Notes on a nanobody against a SnoaL-like domain

The target is a SnoaL-like domain-containing protein, and the binder is a nanobody. The site poses a mixed chemical problem. A greasy strip on the target, made of P45, A49, M50, L56 and F79, asks for nonpolar side chains. Around it sit the acids E52, D81 and E85, the small polar residues T46, T48, T83, S53 and S54, and a single base, R31. A binder has to cover the grease while giving each charge a suitable partner. Every structure and outcome below is a model's prediction, not a measurement, and experiments could disagree. Residues are numbered sequentially along each chain.

The target sequence is: MSLYAKIKAAEDSRDVDAYLACLHDDFVFVRHQSGTEVTKAEWAPTVTAMMESSALEISKQRCLYENDDIMIEHQFMKFADGTSEAVLVVNHIKDGKIIRVETGATPIK

The starting nanobody is: QVQLVESGGGLVQPGRSLRLSCAASGYTLPVDGNAWYRQAPGKQRELVASIAHKDTTIYADSVKGRFTISRDNGKNTVYLQMNSLKPEDTAVYYCNVLIRDYWGQGTQVTVSS

In silico complex, binder last:
Amino acid sequence: MSLYAKIKAAEDSRDVDAYLACLHDDFVFVRHQSGTEVTKAEWAPTVTAMMESSALEISKQRCLYENDDIMIEHQFMKFADGTSEAVLVVNHIKDGKIIRVETGATPIK
Amino acid sequence: QVQLVESGGGLVQPGRSLRLSCAASGYTLPVDGNAWYRQAPGKQRELVASIAHKDTTIYADSVKGRFTISRDNGKNTVYLQMNSLKPEDTAVYYCNVLIRDYWGQGTQVTVSS
Repeated sequence: MSLYAKIKAAEDSRDVDAYLACLHDDFVFVRHQSGTEVTKAEWAPTVTAMMESSALEISKQRCLYENDDIMIEHQFMKFADGTSEAVLVVNHIKDGKIIRVETGATPIK
Repeated sequence: QVQLVESGGGLVQPGRSLRLSCAASGYTLPVDGNAWYRQAPGKQRELVASIAHKDTTIYADSVKGRFTISRDNGKNTVYLQMNSLKPEDTAVYYCNVLIRDYWGQGTQVTVSS
């Protein structure tokens, strides 16, 4: 099972532990606006919030590319505040796990 | 527009308690989940506690058993009950909305004898 397939299965089942198991122990999420990195432990509350949310909608999720080093996905997200974005997600892979995430988002009217 | 306003900070002696409040407008706090973070001078901001839509909580090891996150959906407010305060808890405490990553301006907590 590809890493994308594991991530999608965890998201579809809203399984926090399965999702976090796909993250490398040295995982970081890049916050471009502040220039900071969010560690795995600091990201876990957001993962839990996303999995428990009744308002967050993810649609048209697809894998654009995957090899042993990188997995790129694109999706649309609708948030509880009524805003929507098209989101490009770049996942860097180490030892079969995501070690670094960078995103680009386009607001949708 | 989203605004988060923290209150309840102050100067207290070690061993005492404080209750922080975060009132939100323009956003329904329980839907996406909330967190309290803190930042001490010269240190990186750190997670203190979080609560998600279905009441799942996460606590930093340094505050487990002493701090409790809770919420009042009718008041659109999240609380942090801080018991048995230590000098190491001295920091600015920030309220955060998890998924959209909204932040308040913070409230100062100082624990000193």

In the starting model, L98 and I99 in CDR3 cover the greasy strip, helped by L47, S50 and I58 against P45. R100 faces D81 and E85, and D101 faces R31. In CDR2, A52, H53, K54 and T56 gather around E52, while Y27 and V31 in CDR1 lie near A80. This design is the first current lead.

The first trial makes two changes, T56V and R100K. T56 touches the target's T48 and hydrogen-bonds to E52. R100 lies against F79, hydrogen-bonds to T83 and forms salt bridges with both D81 and E85. The pair is disfavored by the calculation, and the lead stays. V56 has no lasting contact, and K100 keeps F79, T83 and E85 but loses the salt bridge to D81. Valine cannot replace threonine's hydrogen bond, which may be part of the cost, though the two changes are not separated.

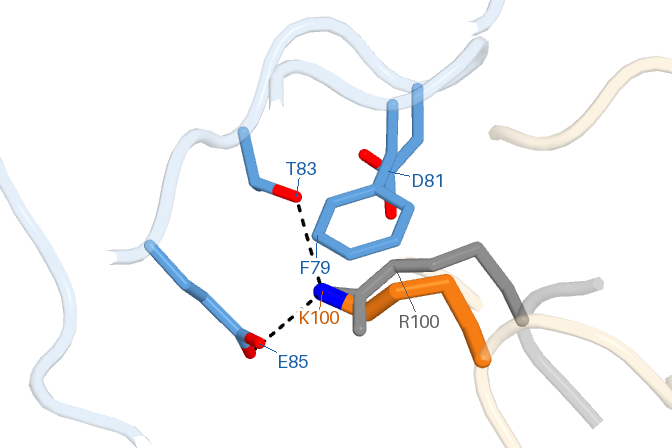
Close-up of R100K, with the old side chain in gray, the new one in orange and target residues F79, D81, T83 and E85 in blue. In every panel, a dashed line is a polar contact in that particular model; the text counts only contacts that most of the models share.

The next trial changes only R100, this time to histidine: R100H. The arginine's partners are again F79, T83, D81 and E85. The change is strongly disfavored by the calculation, so the lead is kept. H100 still rests on F79 and hydrogen-bonds to D81, but both salt bridges and the bond to T83 are gone. Histidine is shorter and often uncharged, which probably makes it a poor answer to two acids.

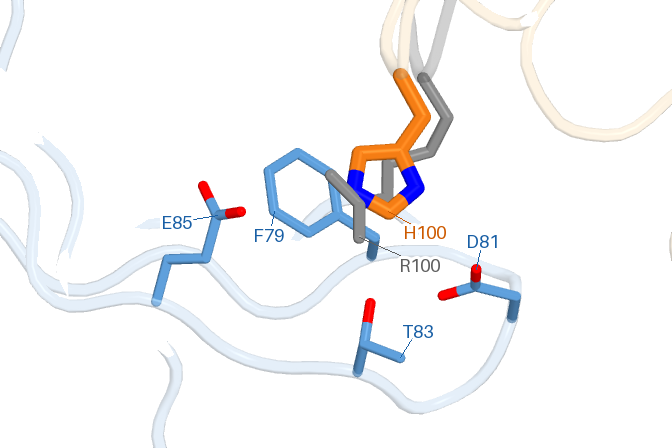
Close-up of R100H with target residues F79, D81, T83 and E85.

Now three changes come together, Y27R/D55R/D101G. Y27 lies against A80 and D81, D55 only grazes E52, and D101 holds R31 through a salt bridge. The calculation disfavors the set, and the lead is unchanged. R27 makes only slight contact with D81, R55 does no more than D55 did, and G101 touches nothing steadily. Glycine has no side chain to offer R31, a likely part of the loss, but the trial cannot apportion blame.

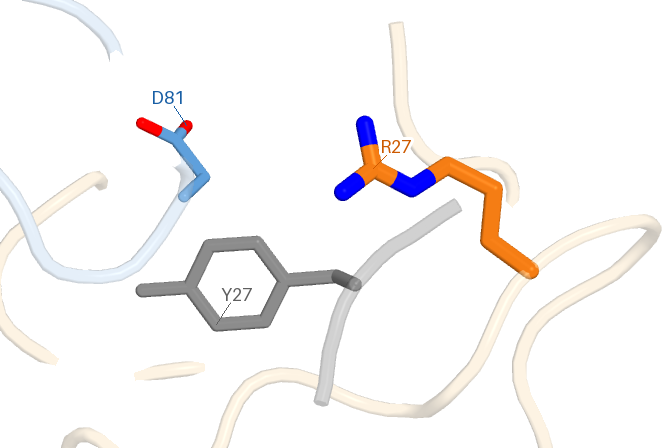
Close-up of Y27R beside target residue D81, with the old binder laid onto the new pose.

Y27 changes again in the following trial, to serine, alongside K54E. K54 lies along E52 and also hydrogen-bonds to it through its backbone. Y27S/K54E is disfavored by the calculation and is not carried forward. S27 keeps only a trace of contact with D81, and Y102 loses its hydrogen bond to D81. E54 keeps the backbone bond but sets a negative charge near the target's own E52, and that repulsion plausibly contributes.

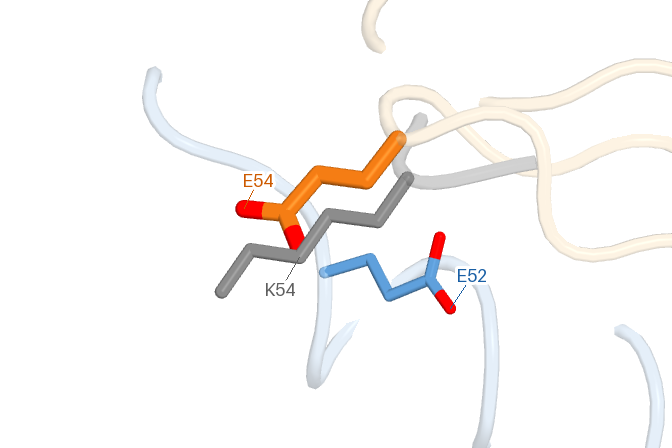
Close-up of K54E with target residue E52.

The trial after that is D32E/S50G/T56L. D32 brushes S53 and A80, S50 sits on P45, and T56 has its contact with T48 and its hydrogen bond to E52. The combination is strongly disfavored by the calculation, and the lead stands. G50 no longer reaches P45, while L56 keeps T48 but not the bond to E52. A nonpolar side chain cannot make that bond, a reasonable partial explanation. D101 does gain a hydrogen bond to the target's S34, evidently not enough to compensate.

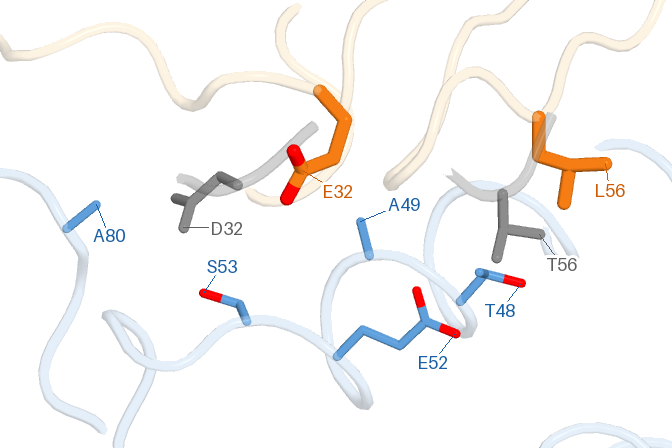
Close-up of T56L and D32E with target residues T48, A49, E52, S53 and A80.

L98 is tested alone next, as L98F. The leucine nestles against P45 and A49. The change is strongly disfavored by the calculation, and the leucine stays in the lead. The binder shifts its pose: F98 now lies among R31, V38, E42, W43 and T46, while L47 and S50 both lose P45. The bulkier aromatic ring probably does not fit where leucine did.

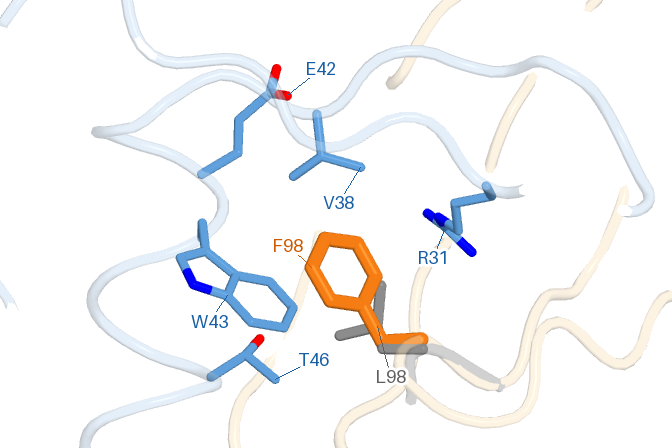
Close-up of L98F with target residues R31, V38, E42, W43 and T46, with the old binder laid onto the new pose.

Another single change follows, D101N. D101 contacts R31 and pairs with it through a salt bridge. The change is favored by the calculation, and the design carrying N101 becomes the current lead. N101 still touches R31 and replaces the salt bridge with a hydrogen bond. Giving up an ionic pair would not obviously help. One possible reason is that a neutral amide costs less to strip of water than a carboxylate, but the contacts do not settle it.

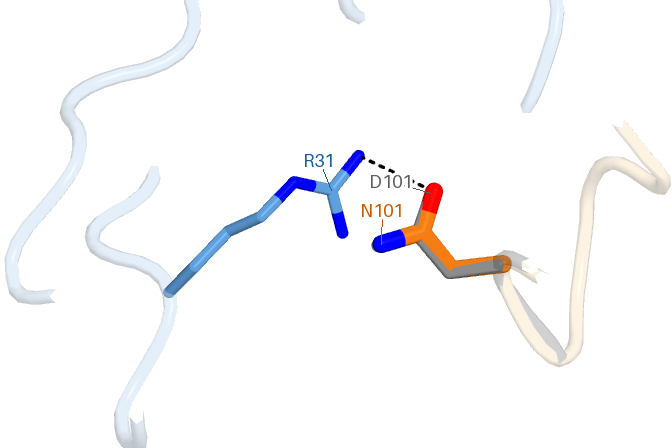
Close-up of D101N with target residue R31.

On this new lead, the trial is A52Y/Y102H. A52 is a small residue touching T48 and E52, and Y102 hydrogen-bonds to D81. The pair is disfavored by the calculation, and the lead is retained. Y52 adds contact with A49, yet H102 has no steady partner, and contacts from Y27, V31 and S50 to the target thin out. The larger side chain may crowd its neighbors, though the loss at Y102 could matter as much.

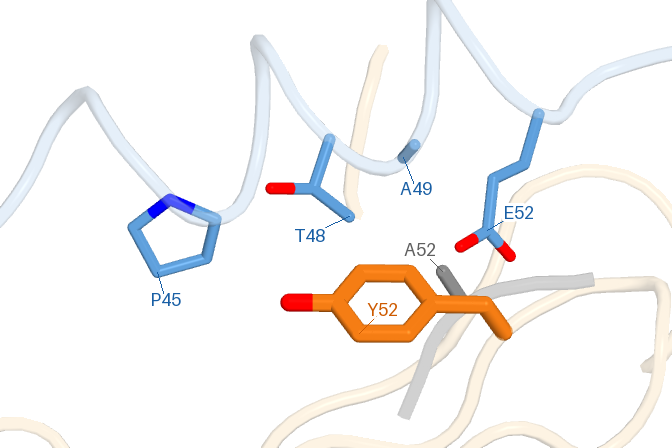
Close-up of A52Y with target residues P45, T48, A49 and E52.

L98 is changed alone once more, to a charged residue: L98R. In the lead it still covers P45 and A49. The change is strongly disfavored by the calculation, so leucine remains. R98 finds polar partners, hydrogen-bonding to T46 and to the backbone of E42, and keeps A49. It loses P45, however, and so does S50, while N101 loses its bond to R31. A positive charge is likely a poor substitute for a nonpolar side chain on this greasy patch.

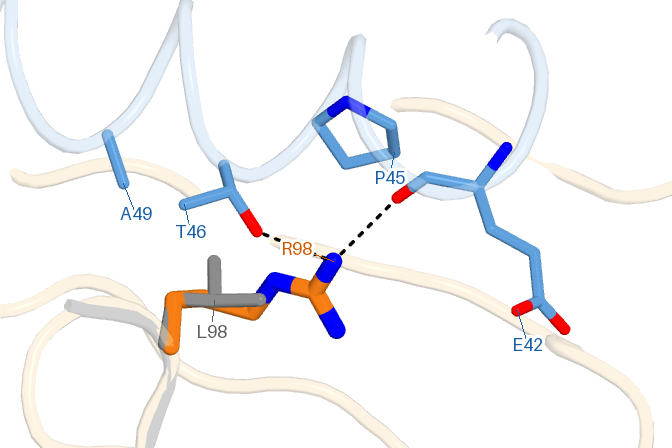
Close-up of L98R with target residues E42, P45, T46 and A49.

The next trial joins A52N, I58F and R100H. A52 touches T48 and E52, I58 covers P45, and R100 has its usual set of F79, T83, D81 and E85. The calculation strongly disfavors the set, and the lead does not change. The model gives no reliable placement for the binder, so there are no new contacts to interpret. Histidine at 100 also did badly alone, but the shares of the other two changes are unknown.

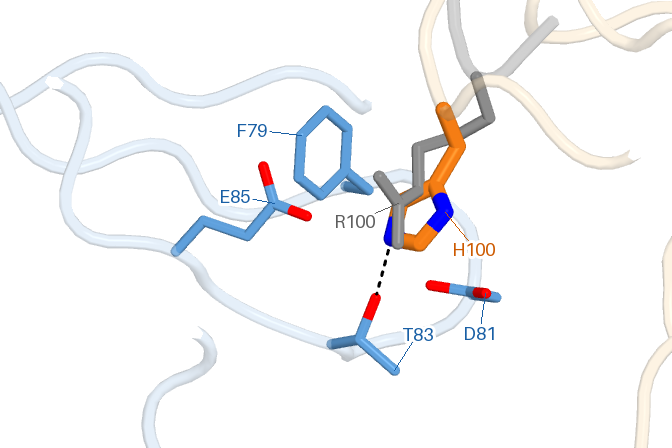
Close-up of R100H with target residues F79, D81, T83 and E85.

I58 changes again, now to valine, together with Y102N. I58 rests on P45, and Y102 hydrogen-bonds to D81. I58V/Y102N is strongly disfavored by the calculation and is set aside. Neither V58 nor N102 holds a steady contact, and Y27 lets go of both A80 and D81. Valine is slightly shorter than isoleucine, which may be why it misses P45, but the trial does not say which change costs more.

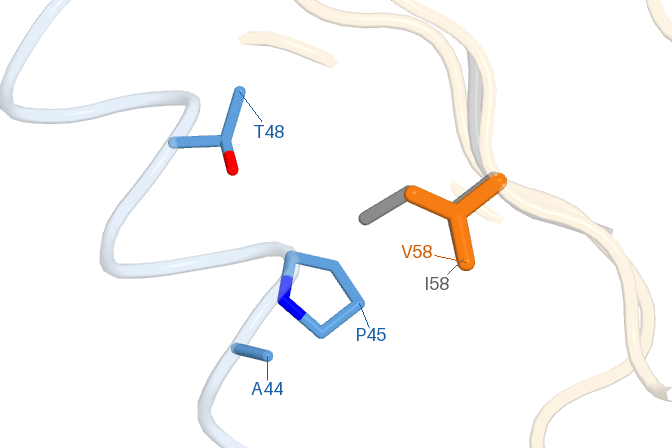
Close-up of I58V with target residues A44, P45 and T48.

Three nonpolar replacements come next: V31W/S50V/I99L. V31 lies near A55 and A80, S50 on P45, and I99 in the middle of the greasy strip, against A49, M50, L56 and F79. The set is strongly disfavored by the calculation, and the lead holds. Again no trustworthy pose emerges. All three new side chains are nonpolar, so greasiness alone evidently does not satisfy the site; beyond that, the result goes unexplained.

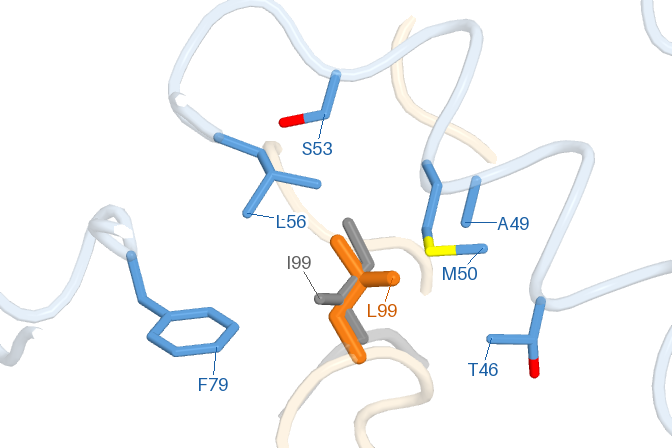
Close-up of I99L with target residues T46, A49, M50, S53, L56 and F79.

The following trial is Y27V/D32R/K54M. Y27 contacts A80 and D81, D32 hydrogen-bonds to the target's S53, and K54 lies along E52 with its backbone bonded there. It too is strongly disfavored by the calculation, leaving the lead as it was. The predicted pose is unreliable, so contacts cannot be compared. Methionine does remove the positive charge facing E52, one plausible cost among three changes.

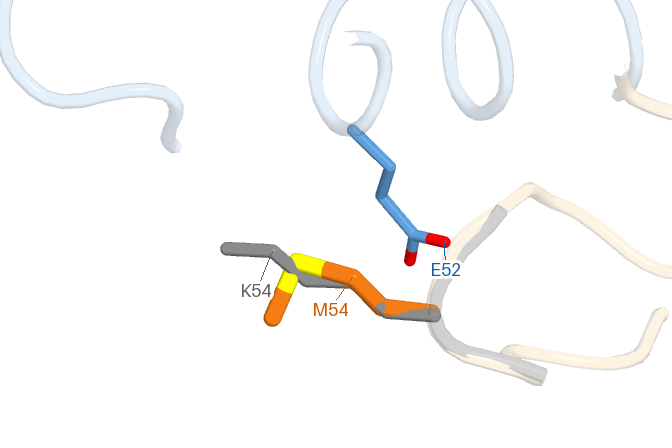
Close-up of K54M with target residue E52.

Two neighbors in CDR2 change next, H53E and D55G. H53 touches E52 and hydrogen-bonds to the target's S54, while D55 merely skims E52. The pair is favored by the calculation and becomes the current lead. The binder's E53 touches E52, S53 and S54, and its side chain hydrogen-bonds to both the side chain and the backbone of S54. The added bonding probably helps despite the nearby acid E52. Removing D55 also takes away one negative charge there, so the credit stays shared.

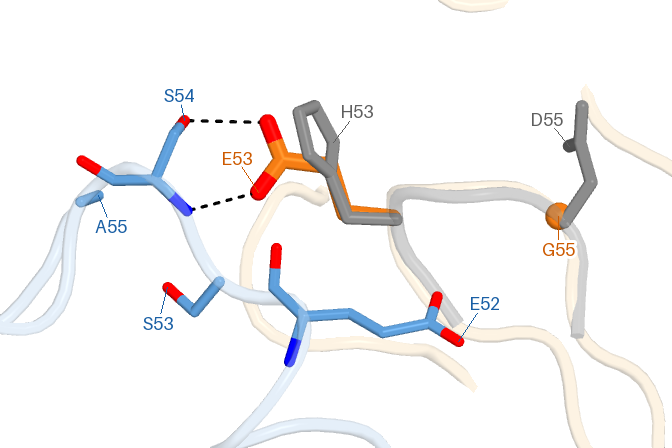
Close-up of H53E and D55G with target residues E52, S53, S54 and A55.

The next trial is N34D/S50T/T57I. Of the three, only S50 touches the target, at P45. The set is neither favored nor disfavored by the calculation, and the lead is kept. T50 maintains the contact with P45, D34 and I57 remain without steady contacts, and E53 gains a backbone hydrogen bond to E52. Threonine and serine are similar, small and polar, which fits the modest effect, although opposing effects could also cancel.

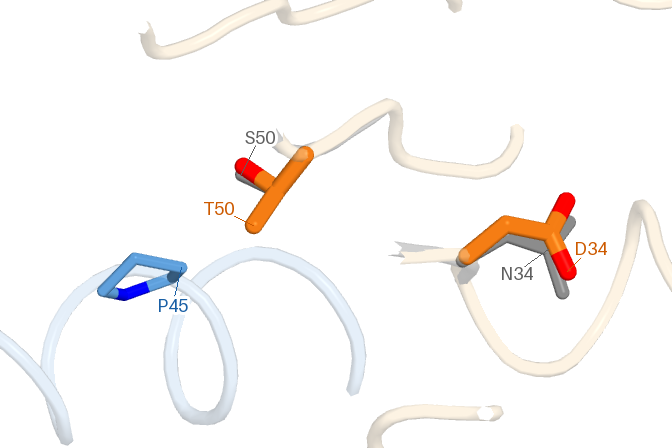
Close-up of S50T and N34D with target residue P45.

L98F returns in company, as D32Q/I58P/L98F. D32 lightly touches A49, S53 and A80, I58 rests on P45, and L98 covers P45 and A49. The calculation strongly disfavors the trio, and the lead is unchanged. F98 contacts P45, T46 and A49, and Q32 reaches A80, but P58 has no steady contact and S50 loses P45. So phenylalanine can touch the right residues and still sit in a losing design; the loss of I58's contact is a likely contributor.

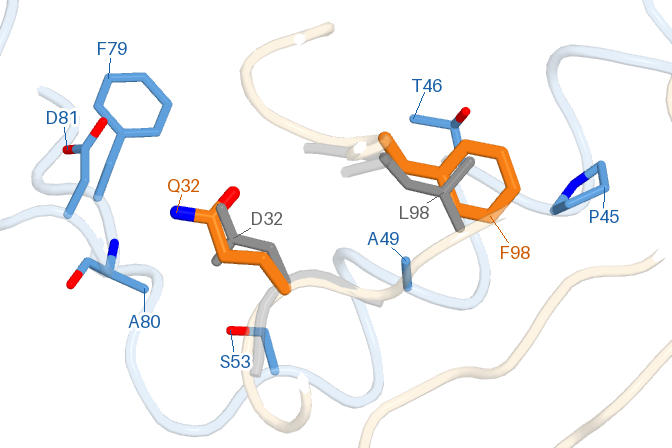
Close-up of L98F and D32Q with target residues P45, T46, A49, S53, F79, A80 and D81.

S50T and T57I then come back with a different companion, P30S. P30 and T57 have no steady target contact, and S50 sits on P45. P30S/S50T/T57I is favored by the calculation and becomes the current lead. T50 keeps P45, L98 gains T46, and A52 loses T48. Set beside the earlier trio, the difference lies in having P30S instead of N34D, so either serine at 30 helps or aspartate at 34 hurts. The contacts do not explain which.

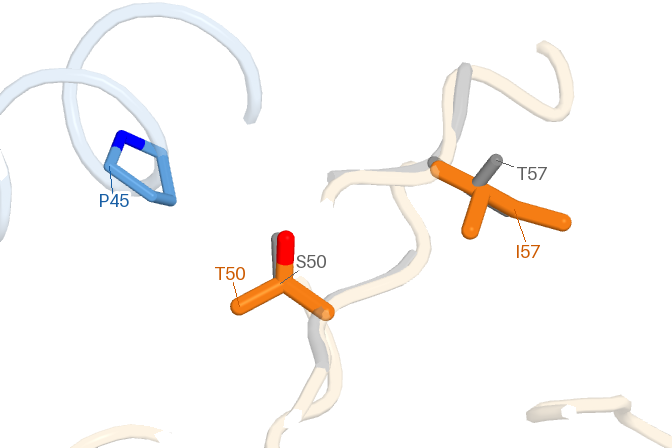
Close-up of S50T and T57I with target residue P45.

The next trial is T50S/R100K/N101D. T50 lies on P45, R100 keeps F79, T83, D81 and E85, and N101 now only skims R31. The set is disfavored by the calculation, and the lead survives. S50 has little hold on P45, and D101 regains its salt bridge to R31. K100 keeps D81 this time but loses E85. Lysine carries the same charge as arginine but seems less able to serve both acids at once, a probable part of the cost.

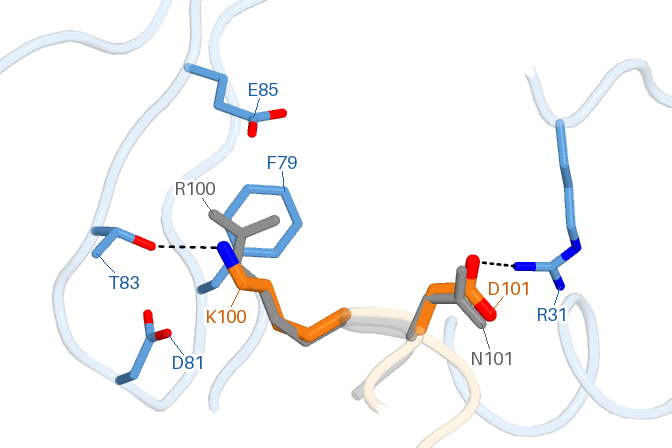
Close-up of R100K and N101D with target residues R31, F79, D81, T83 and E85.

The trials end here, and the overall best is the design reached with P30S/S50T/T57I. It also carries D101N and H53E/D55G, and it is strongly favored by the calculation over the starting nanobody.

The best design is: QVQLVESGGGLVQPGRSLRLSCAASGYTLSVDGNAWYRQAPGKQRELVATIAEKGTIIYADSVKGRFTISRDNGKNTVYLQMNSLKPEDTAVYYCNVLIRNYWGQGTQVTVSS

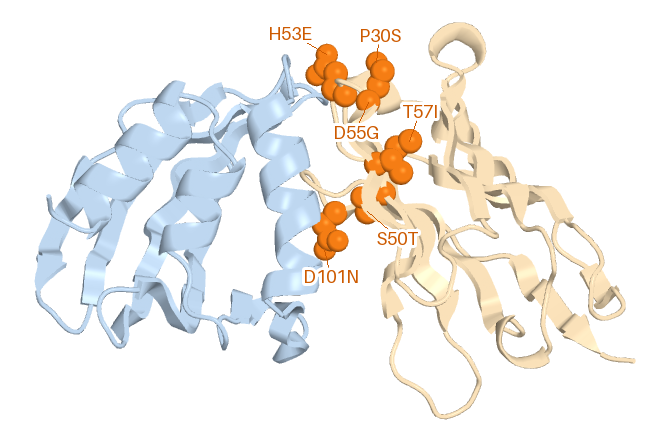
The whole final complex, with the target in pale blue, the binder in pale orange and the side chains that differ from the start as orange spheres.

What this target wants, as far as the predictions go, begins with CDR3. Position 98 favors leucine on P45 and A49; phenylalanine and arginine each fail there alone, so bulk and charge are both best avoided. I99 covers the center of the greasy strip, and its one replacement, leucine, was tried only in company. Position 100 favors arginine, which reaches D81 and E85 together. Histidine is a poor swap even alone, and lysine appears only in disfavored pairs or trios. At 101, asparagine is preferred to aspartate opposite R31, while glycine offers nothing to hold it. Y102 is worth keeping for its bond to D81, though its replacements were never isolated.

In CDR2, the predictions favor glutamate at 53 with glycine at 55, as a pair, to engage S54. K54 suits the acid E52, and T56 adds a hydrogen bond to it; every replacement of either sits in a disfavored design, always with other changes. A small residue, serine or threonine, serves at 50, and isoleucine at 58 keeps contact with P45. Alanine at 52 does well where larger or more polar choices came only in losing sets. In CDR1, Y27 looks worth keeping against A80 and D81, with the same caution about combined changes. Overall, the predictions favor compact nonpolar side chains on the greasy strip, arginine toward D81 and E85, and polar groups that can bond at the rim. They warn against oversized or charged side chains at the center, and against giving up the hydrogen bonds and charges that answer the acids.